# Greasy ridges and charged rims: redesigning a minibinder one step at a time

Some protein surfaces ask a binder for two things at once. This one, on a large polyvalent protein-associated domain-containing protein from Oceanospirillales, has oily patches of phenylalanine and leucine, with acidic side chains close by. A binder must bury grease against the first and offer positive charge to the second, without letting either spoil the other.

The binder is a 79-residue helical minibinder. Every structure and every binding outcome described here was computed by a model; none was measured.

Target sequence (possibly one domain of the full protein): MGEKMFQYASSSQFASERWLNNSPIKLSHNKIPHPLSLLLAECFKTIMLNEQGDEPSDLFKASRTADQKLKILYYAKPEEMSARAFEAFVEDTKPTSTFLVKGSRYSEEAKMGLYPQGEQRHRVNKAFHNYFSLLGHALK

Starting binder sequence: SLVERLRELVRDPDSTFEEQLEVIGEIAASDPGKRRKVARFFERLAEPYERNPDDPEIREAVREALELLVEELEELEAQ

Predicted complex (target, then binder):
Amino acid sequence: MGEKMFQYASSSQFASERWLNNSPIKLSHNKIPHPLSLLLAECFKTIMLNEQGDEPSDLFKASRTADQKLKILYYAKPEEMSARAFEAFVEDTKPTSTFLVKGSRYSEEAKMGLYPQGEQRHRVNKAFHNYFSLLGHALK
Amino acid sequence: SLVERLRELVRDPDSTFEEQLEVIGEIAASDPGKRRKVARFFERLAEPYERNPDDPEIREAVREALELLVEELEELEAQ
Repeated sequence: MGEKMFQYASSSQFASERWLNNSPIKLSHNKIPHPLSLLLAECFKTIMLNEQGDEPSDLFKASRTADQKLKILYYAKPEEMSARAFEAFVEDTKPTSTFLVKGSRYSEEAKMGLYPQGEQRHRVNKAFHNYFSLLGHALK
Repeated sequence: SLVERLRELVRDPDSTFEEQLEVIGEIAASDPGKRRKVARFFERLAEPYERNPDDPEIREAVREALELLVEELEELEAQ
């Protein structure tokens, strides 16, 4: 029952979509947001916006271009960009012996710019590291 | 399989969240359908902060999100 409700709401209720739409729910009334919420918002910012926060990121622009070429709506969905960014982050934390299977750097999707690259990739990886480090600490 | 490995880690009280995240990332890299389930897991982690920003039950929320992720992945493999 809860799973059915969750499925019907999930496409319009993703935190990444709410963050991108600048929903009032993101803003705490007269209170400082929880530190983990702030770190998660930084992850979404590095994924979807440029460093200044006033234009789409390179990942977002490439994702829209791919969707336009394929006449679909898939790569530019915030949750899909977030998943690809997370994939790249995990790849970058692995030992060098796993470099031969580096889809986020050497795949056709990577060549199309569908994974974070360059300075954006560094900012994304730092944001994920900060978020998951604090989360992991809170779970001990 | 990777999904079986994740199930084992989630059930193991001695496993770390970092170990679980590593396997989740490998799962996301292996299959687009599974990657979408991983995206939903990541998104679910935000809900306790939005629902209860002053006192989120983070440990319980992560445990529930991990169990749901594993169930969804197991369902996909059973198809």

In the starting model, the binder's helix 2 set Phe17, Leu21 and Ile24 against target residues Phe86, Phe132, Leu135 and Leu139. Helix 3 supplied Arg35, which faced target Glu87 and Glu109, and Tyr49, which sat by target Leu36. Helix 4 added Ile58, Arg59 and Val62. This design was the first reference, and each later design was compared with the best so far.

## F17L, A39L and E71L

Binder Phe17 packed on target Phe132, Leu135 and Leu139. Ala39, on helix 3, lay against target Glu79, while Glu71, on helix 4, had no steady partner. All three became leucine.

The triple variant's affinity was estimated to be far lower than that of the reference, which stayed in place. The model found no reliable placement for the new side chains, so the contacts can't say which mutation did the harm.

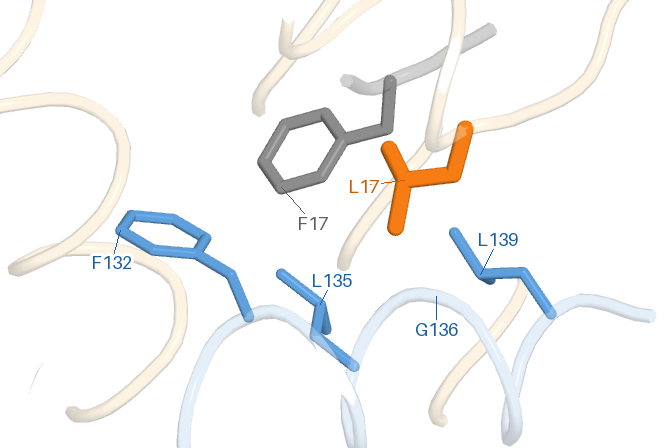
Binder mutation F17L, old side chain in gray and new one in orange, near target Phe132, Leu135, Gly136 and Leu139 in blue. Here and below, any dashes link polar atoms that lie close in one sampled model; some don't hold up in repeat predictions, and the text doesn't count them.

## Y49F

Tyr49, on helix 3, packed on target Leu36 and Ser37 and hydrogen-bonded to target Tyr131. Phenylalanine keeps the ring but drops the hydroxyl.

This variant was predicted to lose affinity for the target, so the reference was kept. Phe49 still packed on Leu36 and Ser37, and added Leu40 and Tyr131. The hydrogen bond to Tyr131 was gone, but binder Arg35 also lost its packing on target Ala83 and Arg84, so the contacts don't settle the cause.

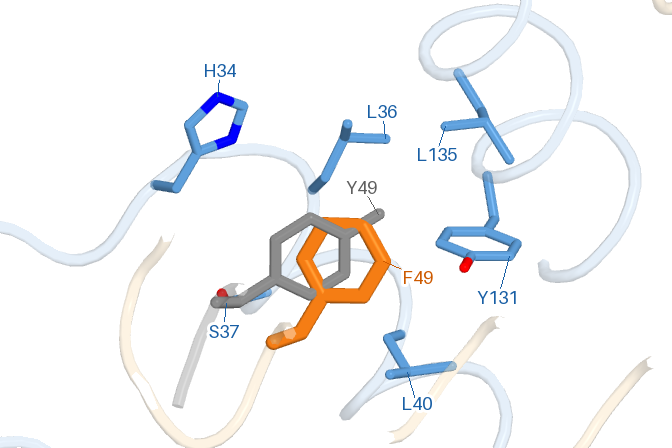
Binder mutation Y49F beside target Leu36, Ser37, Leu40 and Tyr131.

## P53Y

Pro53 sat in the loop between helices 3 and 4, at most grazing target His34. Tyrosine brought a larger, aromatic side chain.

Swapping it in was predicted to leave a weaker binder, and the reference didn't change. Tyr53 itself gained no real contact. Around it, binder Pro56 left His34, and Arg59 traded its hydrogen bonds to the backbone of target Leu139 and Lys140 for one to Ala138. Why this should cost affinity isn't clear from the contacts.

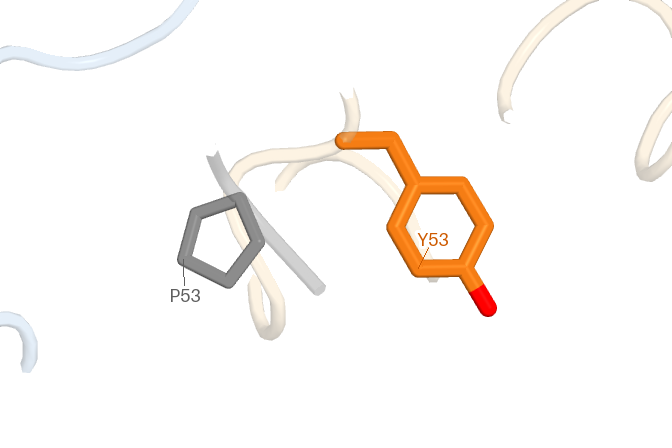
Binder mutation P53Y in the loop, with no target residue close enough to be drawn.

## P32D, F42H and R44M

All three positions are on helix 3. Phe42 packed on target Phe132; Pro32 and Arg44 had no steady target contact.

The predicted affinity annotation for the trio was a steep decline from the reference, which was retained. His42 came only marginally near target Phe86, and the whole binder shifted, with Leu21 losing its packing on Phe86. Histidine is more polar than phenylalanine, which probably suits this oily patch poorly, though the other two mutations may share the blame.

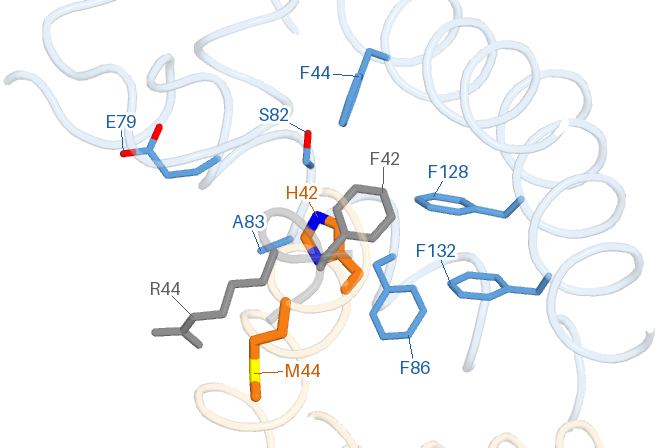
Binder mutations F42H and R44M, near target Phe86, Phe128 and Phe132.

## R35M, E50W and I58W

Arg35 made salt bridges with target Glu87 and Glu109, hydrogen-bonded to Tyr115 and packed on Ala83 and Arg84. Glu50, also on helix 3, paired with target Arg18, and Ile58, on helix 4, packed on Leu36.

This variant's affinity was estimated to be far below that of the reference, which stood. The binder moved. Met35 packed on Glu87 and Val90, Trp50 reached Leu135, and Trp58 touched Leu36, Leu135 and Leu139. The extra grease evidently didn't compensate in the model. Methionine's lack of charge beside two acids is a likely factor, but not an isolated one.

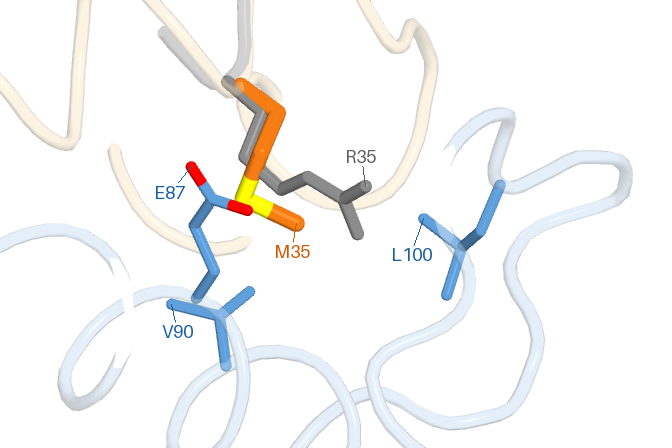
Binder mutation R35M, with the old binder laid onto the new pose, near target Glu87, Val90 and Leu100.

## R36Q

Arg36, next along helix 3, made a salt bridge with target Glu80 but also sat near the like-charged Lys77. Glutamine is neutral.

The variant was predicted to keep the affinity of the reference, which was not replaced. Gln36 made only slight contact with Tyr74 and Glu80, while binder Arg35 picked up a salt bridge with Glu80. That substitution of one arginine for another may explain the even result.

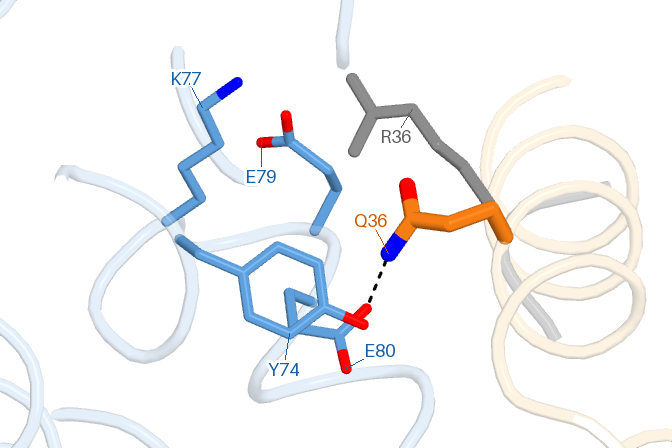
Binder mutation R36Q near target Tyr74, Lys77, Glu79 and Glu80.

## A29G, F42L and I58L

Ala29, on helix 2, packed on target Glu87. Phe42 lay on Phe132 and Ile58 on Leu36. The mutations trimmed the first and swapped one oily side chain for another at the other two.

Together they were predicted to leave the binder a far stronger binder of the target, and this design became the new reference. Gly29 had little left to touch Glu87 with, Leu42 packed on Phe86 instead of Phe132, and Leu58 stayed on Leu36. Arg35 also gained a salt bridge with Glu80. Leucine may simply fit better at position 42, but the three weren't separated.

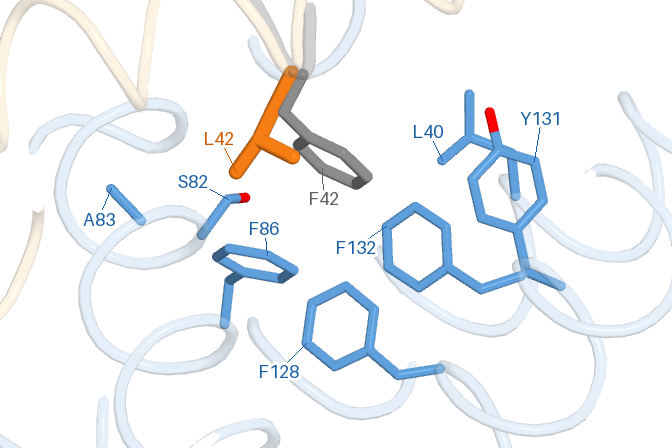
Binder mutation F42L near target Ser82, Ala83, Phe86, Phe128 and Phe132.

## L21F, A39R and Y49F

In the new reference, Leu21 packed on target Phe86 and Phe132, and Ala39 on Glu79. Tyr49 touched Leu36, Ser37, Leu40 and Tyr131, with its hydrogen bond to Tyr131 intact.

The predicted affinity annotation was a large decline from the reference, which carried on unchanged. No trustworthy position emerged for any of the new side chains, so the cause remains open.

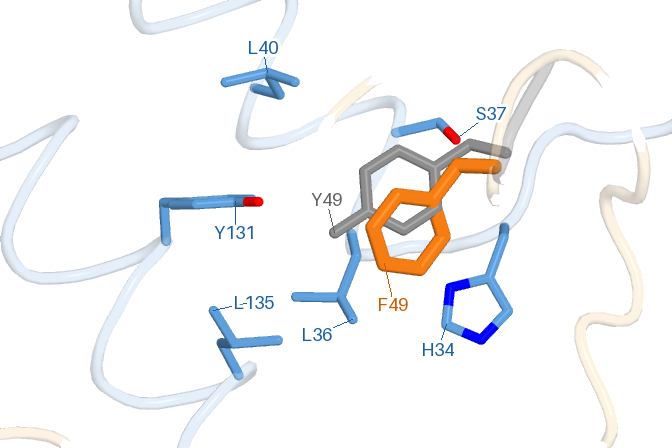
Binder mutation Y49F, from the triple variant, near target Leu36, Ser37, Leu40 and Tyr131.

## D55R

Asp55, in the loop before helix 4, had no steady target contact. Arginine reversed its charge.

The variant's affinity was estimated to be close to that of the reference, which was kept. Arg55 found no steady partner either, which fits the flat result.

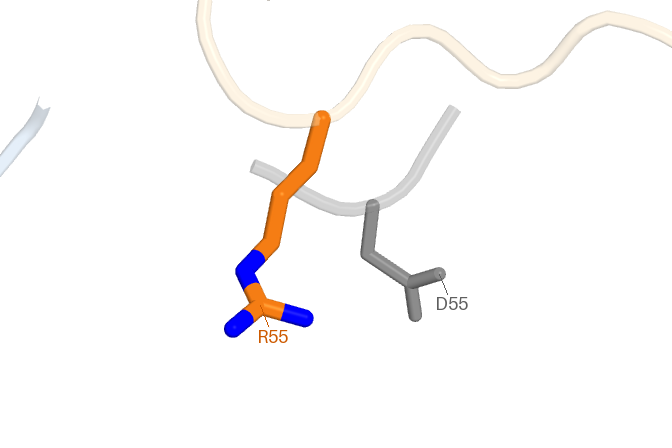
Binder mutation D55R in the loop, with no target residue close enough to be drawn.

## Y49W

Tyr49 still had its packing on target Leu36, Ser37, Leu40 and Tyr131, plus the hydrogen bond to Tyr131. Tryptophan is larger and still aromatic.

It was predicted to hold the reference's affinity, and the reference stayed. Trp49 kept Leu36, Ser37 and Leu40 but lost both contacts with Tyr131. In this background, then, that hydrogen bond looked dispensable.

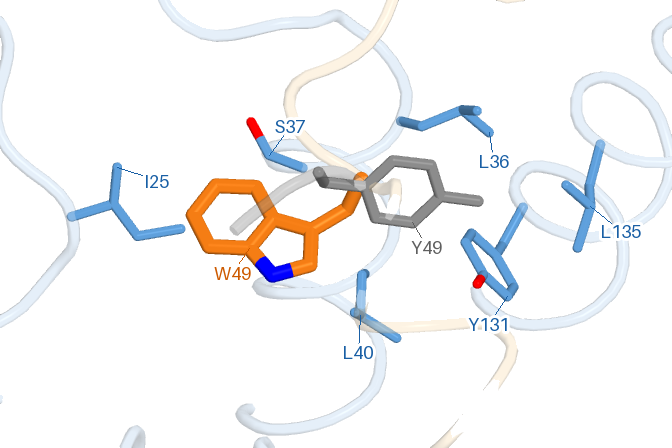
Binder mutation Y49W near target Leu36, Ser37, Leu40 and Tyr131.

## E43Q

Glu43, on helix 3, packed on target Phe14, Ala15 and Glu79, and hydrogen-bonded to Ser16 and to the backbone of Ala15 and Ser16. Glutamine removes the charge and keeps a similar size.

Swapping it in was predicted to leave an equally good binder, so the reference held. Gln43 retained only its packing on Glu79. Losing a negative charge beside that acid may have offset the missing hydrogen bonds.

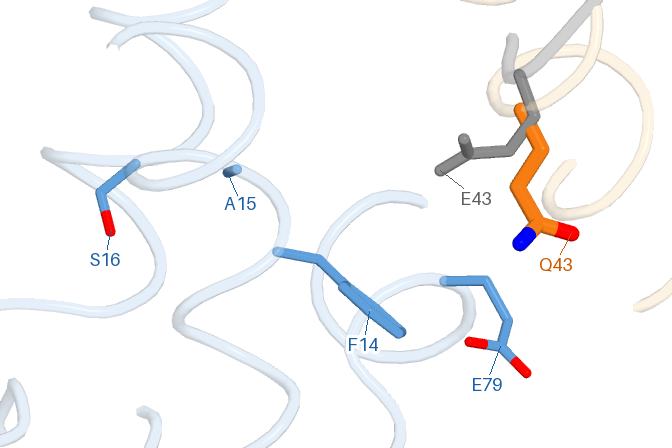
Binder mutation E43Q near target Phe14, Ala15, Ser16 and Glu79.

## Y49A

This time Tyr49, with the same contacts as before, was cut back to a methyl group.

The predicted affinity annotation was no departure from the reference, which remained. Ala49 still touched Leu36 and Leu40, and its backbone hydrogen-bonded with that of Ser37. Elsewhere, binder Leu42 gained packing on Ala83 and Pro53 on Leu134, which may have made up for the lost ring.

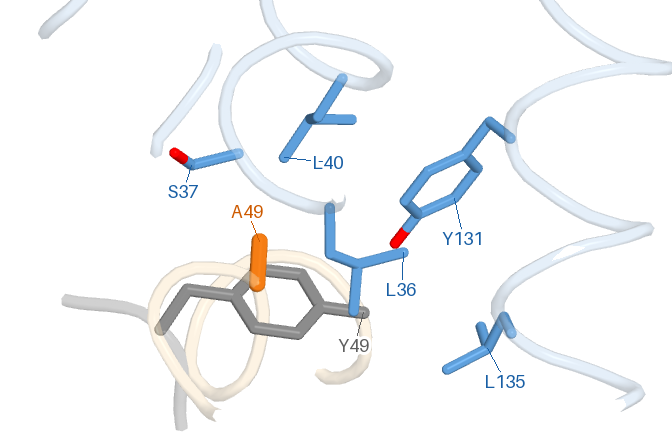
Binder mutation Y49A near target Leu36, Ser37, Leu40 and Tyr131.

## R35A, L45W and R59W

Arg35 now bridged target Glu80, Glu87 and Glu109, and hydrogen-bonded to Tyr74 and Tyr115. Leu45, on helix 3, lay near Phe132 and Leu135. Arg59, on helix 4, packed on Leu139 and hydrogen-bonded to the backbone of Leu139 and Lys140.

The triple variant's affinity was estimated to be much lower than that of the reference, which was left as it was. The model was unsure where the new side chains sat. Removing two positive charges, one of them facing three acids, is a plausible cause, but Trp45 can't be excluded.

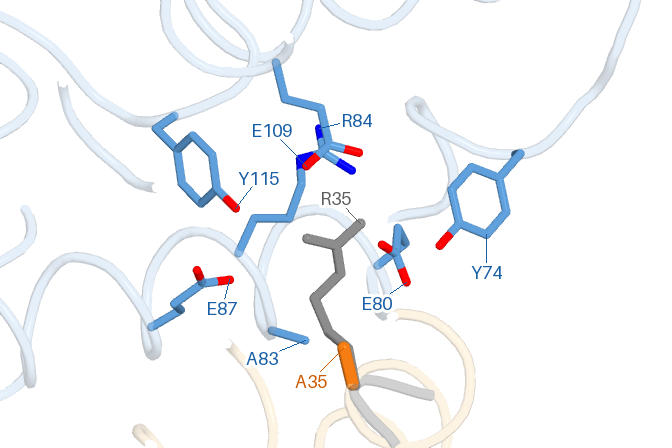
Binder mutation R35A, laid onto the earlier design's pose, near target Glu80, Glu87, Glu109 and Tyr115.

## E26D, A39L and A46S

Glu26, on helix 2, made a salt bridge with target Lys94 and packed on Phe99. Ala39 packed on Glu79, and Ala46 sat lightly by Ala15 and Leu40.

The variant was predicted to lose a great deal of affinity, and the reference survived. Again the modelled placement was too uncertain to read contacts from. Leucine's bulk at position 39 is one suspect among three.

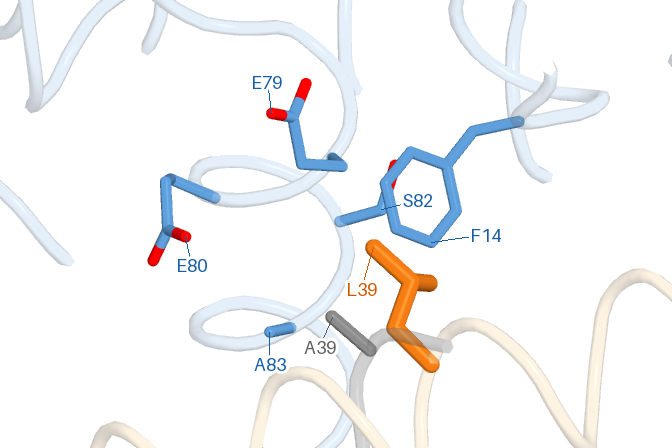
Binder mutation A39L near target Phe14, Glu79, Ser82 and Ala83.

## A39G

Here Ala39 changed alone, from a methyl group packed on target Glu79 to no side chain at all.

Swapping in glycine was predicted to leave the binder a stronger binder, and this design became the new reference. Gly39 only skimmed Glu79 and Ala83, but its neighbors gained: Leu42 packed on Ser82, Leu45 on Phe132 and Val62 on Leu135. The smaller residue probably left room for that packing.

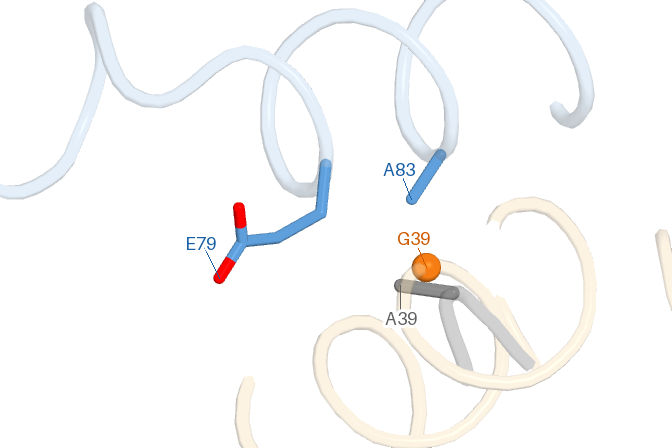
Binder mutation A39G near target Glu79 and Ala83.

## R35E

Arg35 kept its salt bridges with target Glu80, Glu87 and Glu109, its hydrogen bonds to Tyr74 and Tyr115, and its packing on Ala83 and Arg84. Glutamate reverses the charge.

The predicted affinity annotation was a decline from the reference, which was kept. Glu35 lay close to Glu80 and Glu87, where like charges would be expected to repel.

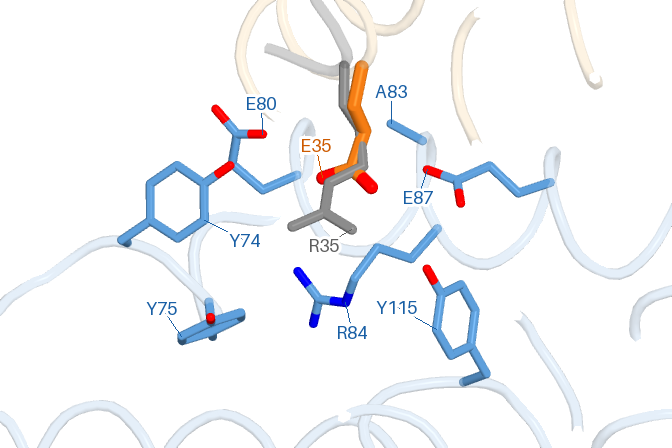
Binder mutation R35E near target Glu80, Arg84, Glu87 and Tyr115.

## G39A, L42R and E50D

Gly39 skimmed target Glu79 and Ala83, Leu42 packed on Ser82 and Phe86, and Glu50 no longer had a steady partner. The first mutation restored the earlier alanine.

The variant's affinity was estimated to be far lower than that of the reference, which was unchanged. No dependable pose came out. A charged arginine in place of an oily leucine beside Phe86 is a reasonable suspect, though it wasn't tested alone.

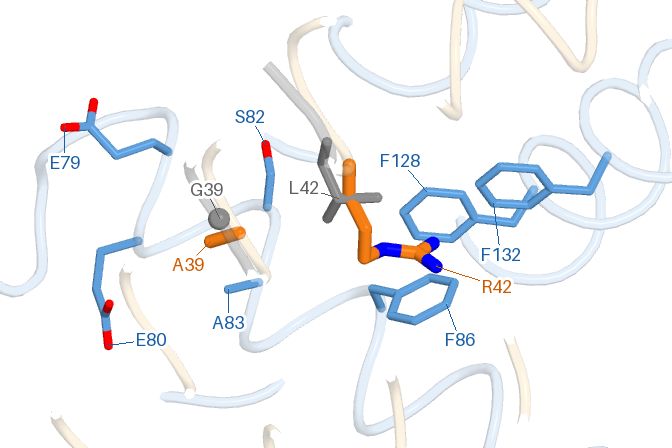
Binder mutations L42R and G39A, laid onto the earlier design's pose, near target Glu79, Ser82, Ala83 and Phe86.

## R35K, V38L and E50Q

Arg35 had its full set of contacts, Val38 packed on target Phe86, and Glu50 had none that were steady.

The trio was predicted to lose much of its affinity, so the reference stood. Lys35 kept Glu87, Glu109 and Tyr115 but lost Glu80 and Tyr74. Leu38 stayed on Phe86, and Gln50 gained contacts with Ala15 and Arg18. The thinner network at position 35 may matter, but the mutations weren't separated.

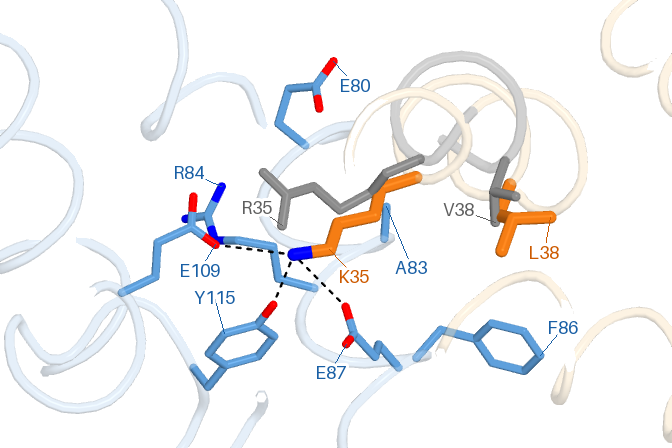
Binder mutations R35K and V38L near target Glu80, Phe86, Glu87, Glu109 and Tyr115.

## The final design

The overall best design was the last reference, carrying A29G, F42L, I58L and A39G. It was predicted to bind far better than the starting design, with a confidently modelled interface.

Final binder sequence: SLVERLRELVRDPDSTFEEQLEVIGEIAGSDPGKRRKVGRFLERLAEPYERNPDDPELREAVREALELLVEELEELEAQ

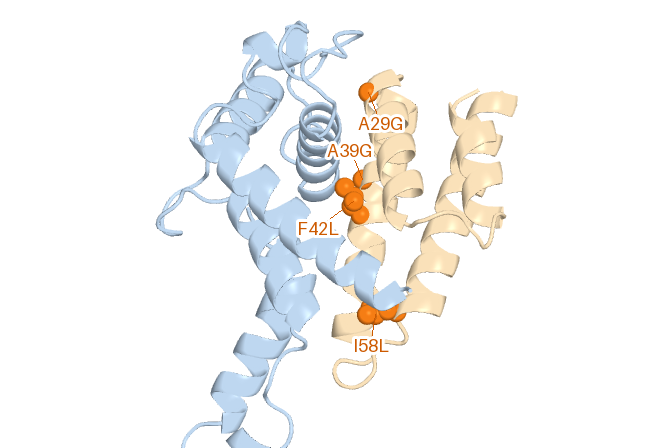
The whole final complex, with the target in pale blue, the binder in pale orange and the side chains that differ from the start as orange spheres.

## What this target wants from a binder

The predictions favor an oily face from helices 2, 3 and 4. Binder Phe17, Leu21, Ile24, Val38, Leu42, Leu45, Leu58 and Val62 cover target Phe86, Phe132, Leu135 and Leu139. At position 42, leucine appeared in the best designs, while histidine and arginine appeared only in much weaker combinations, so a polar or charged residue there looks risky.

Position 35 wants a positive charge, and preferably arginine, to meet Glu80, Glu87 and Glu109. Glutamate alone was predicted to hurt; methionine, alanine and lysine did badly only in company, so their own costs are unknown. Binder Glu26 and Arg59 also make polar contacts worth keeping, with Lys94 and with the backbone at Leu139 and Lys140, though neither was tested alone.

Position 39 wants to be small. Glycine alone was predicted to improve on alanine, and the larger leucine and arginine appeared only in designs that fell far behind.

Other sites are more forgiving. Single mutations at 36, 43 and 55 changed little in the predictions. Position 49 accepted tryptophan or alanine in the improved background, although phenylalanine was predicted to hurt in the original one. In the loop, tyrosine at 53 is best avoided. The predictions favor spending effort on the oily face, the arginine and the tight spot at 39 before adding bulk elsewhere.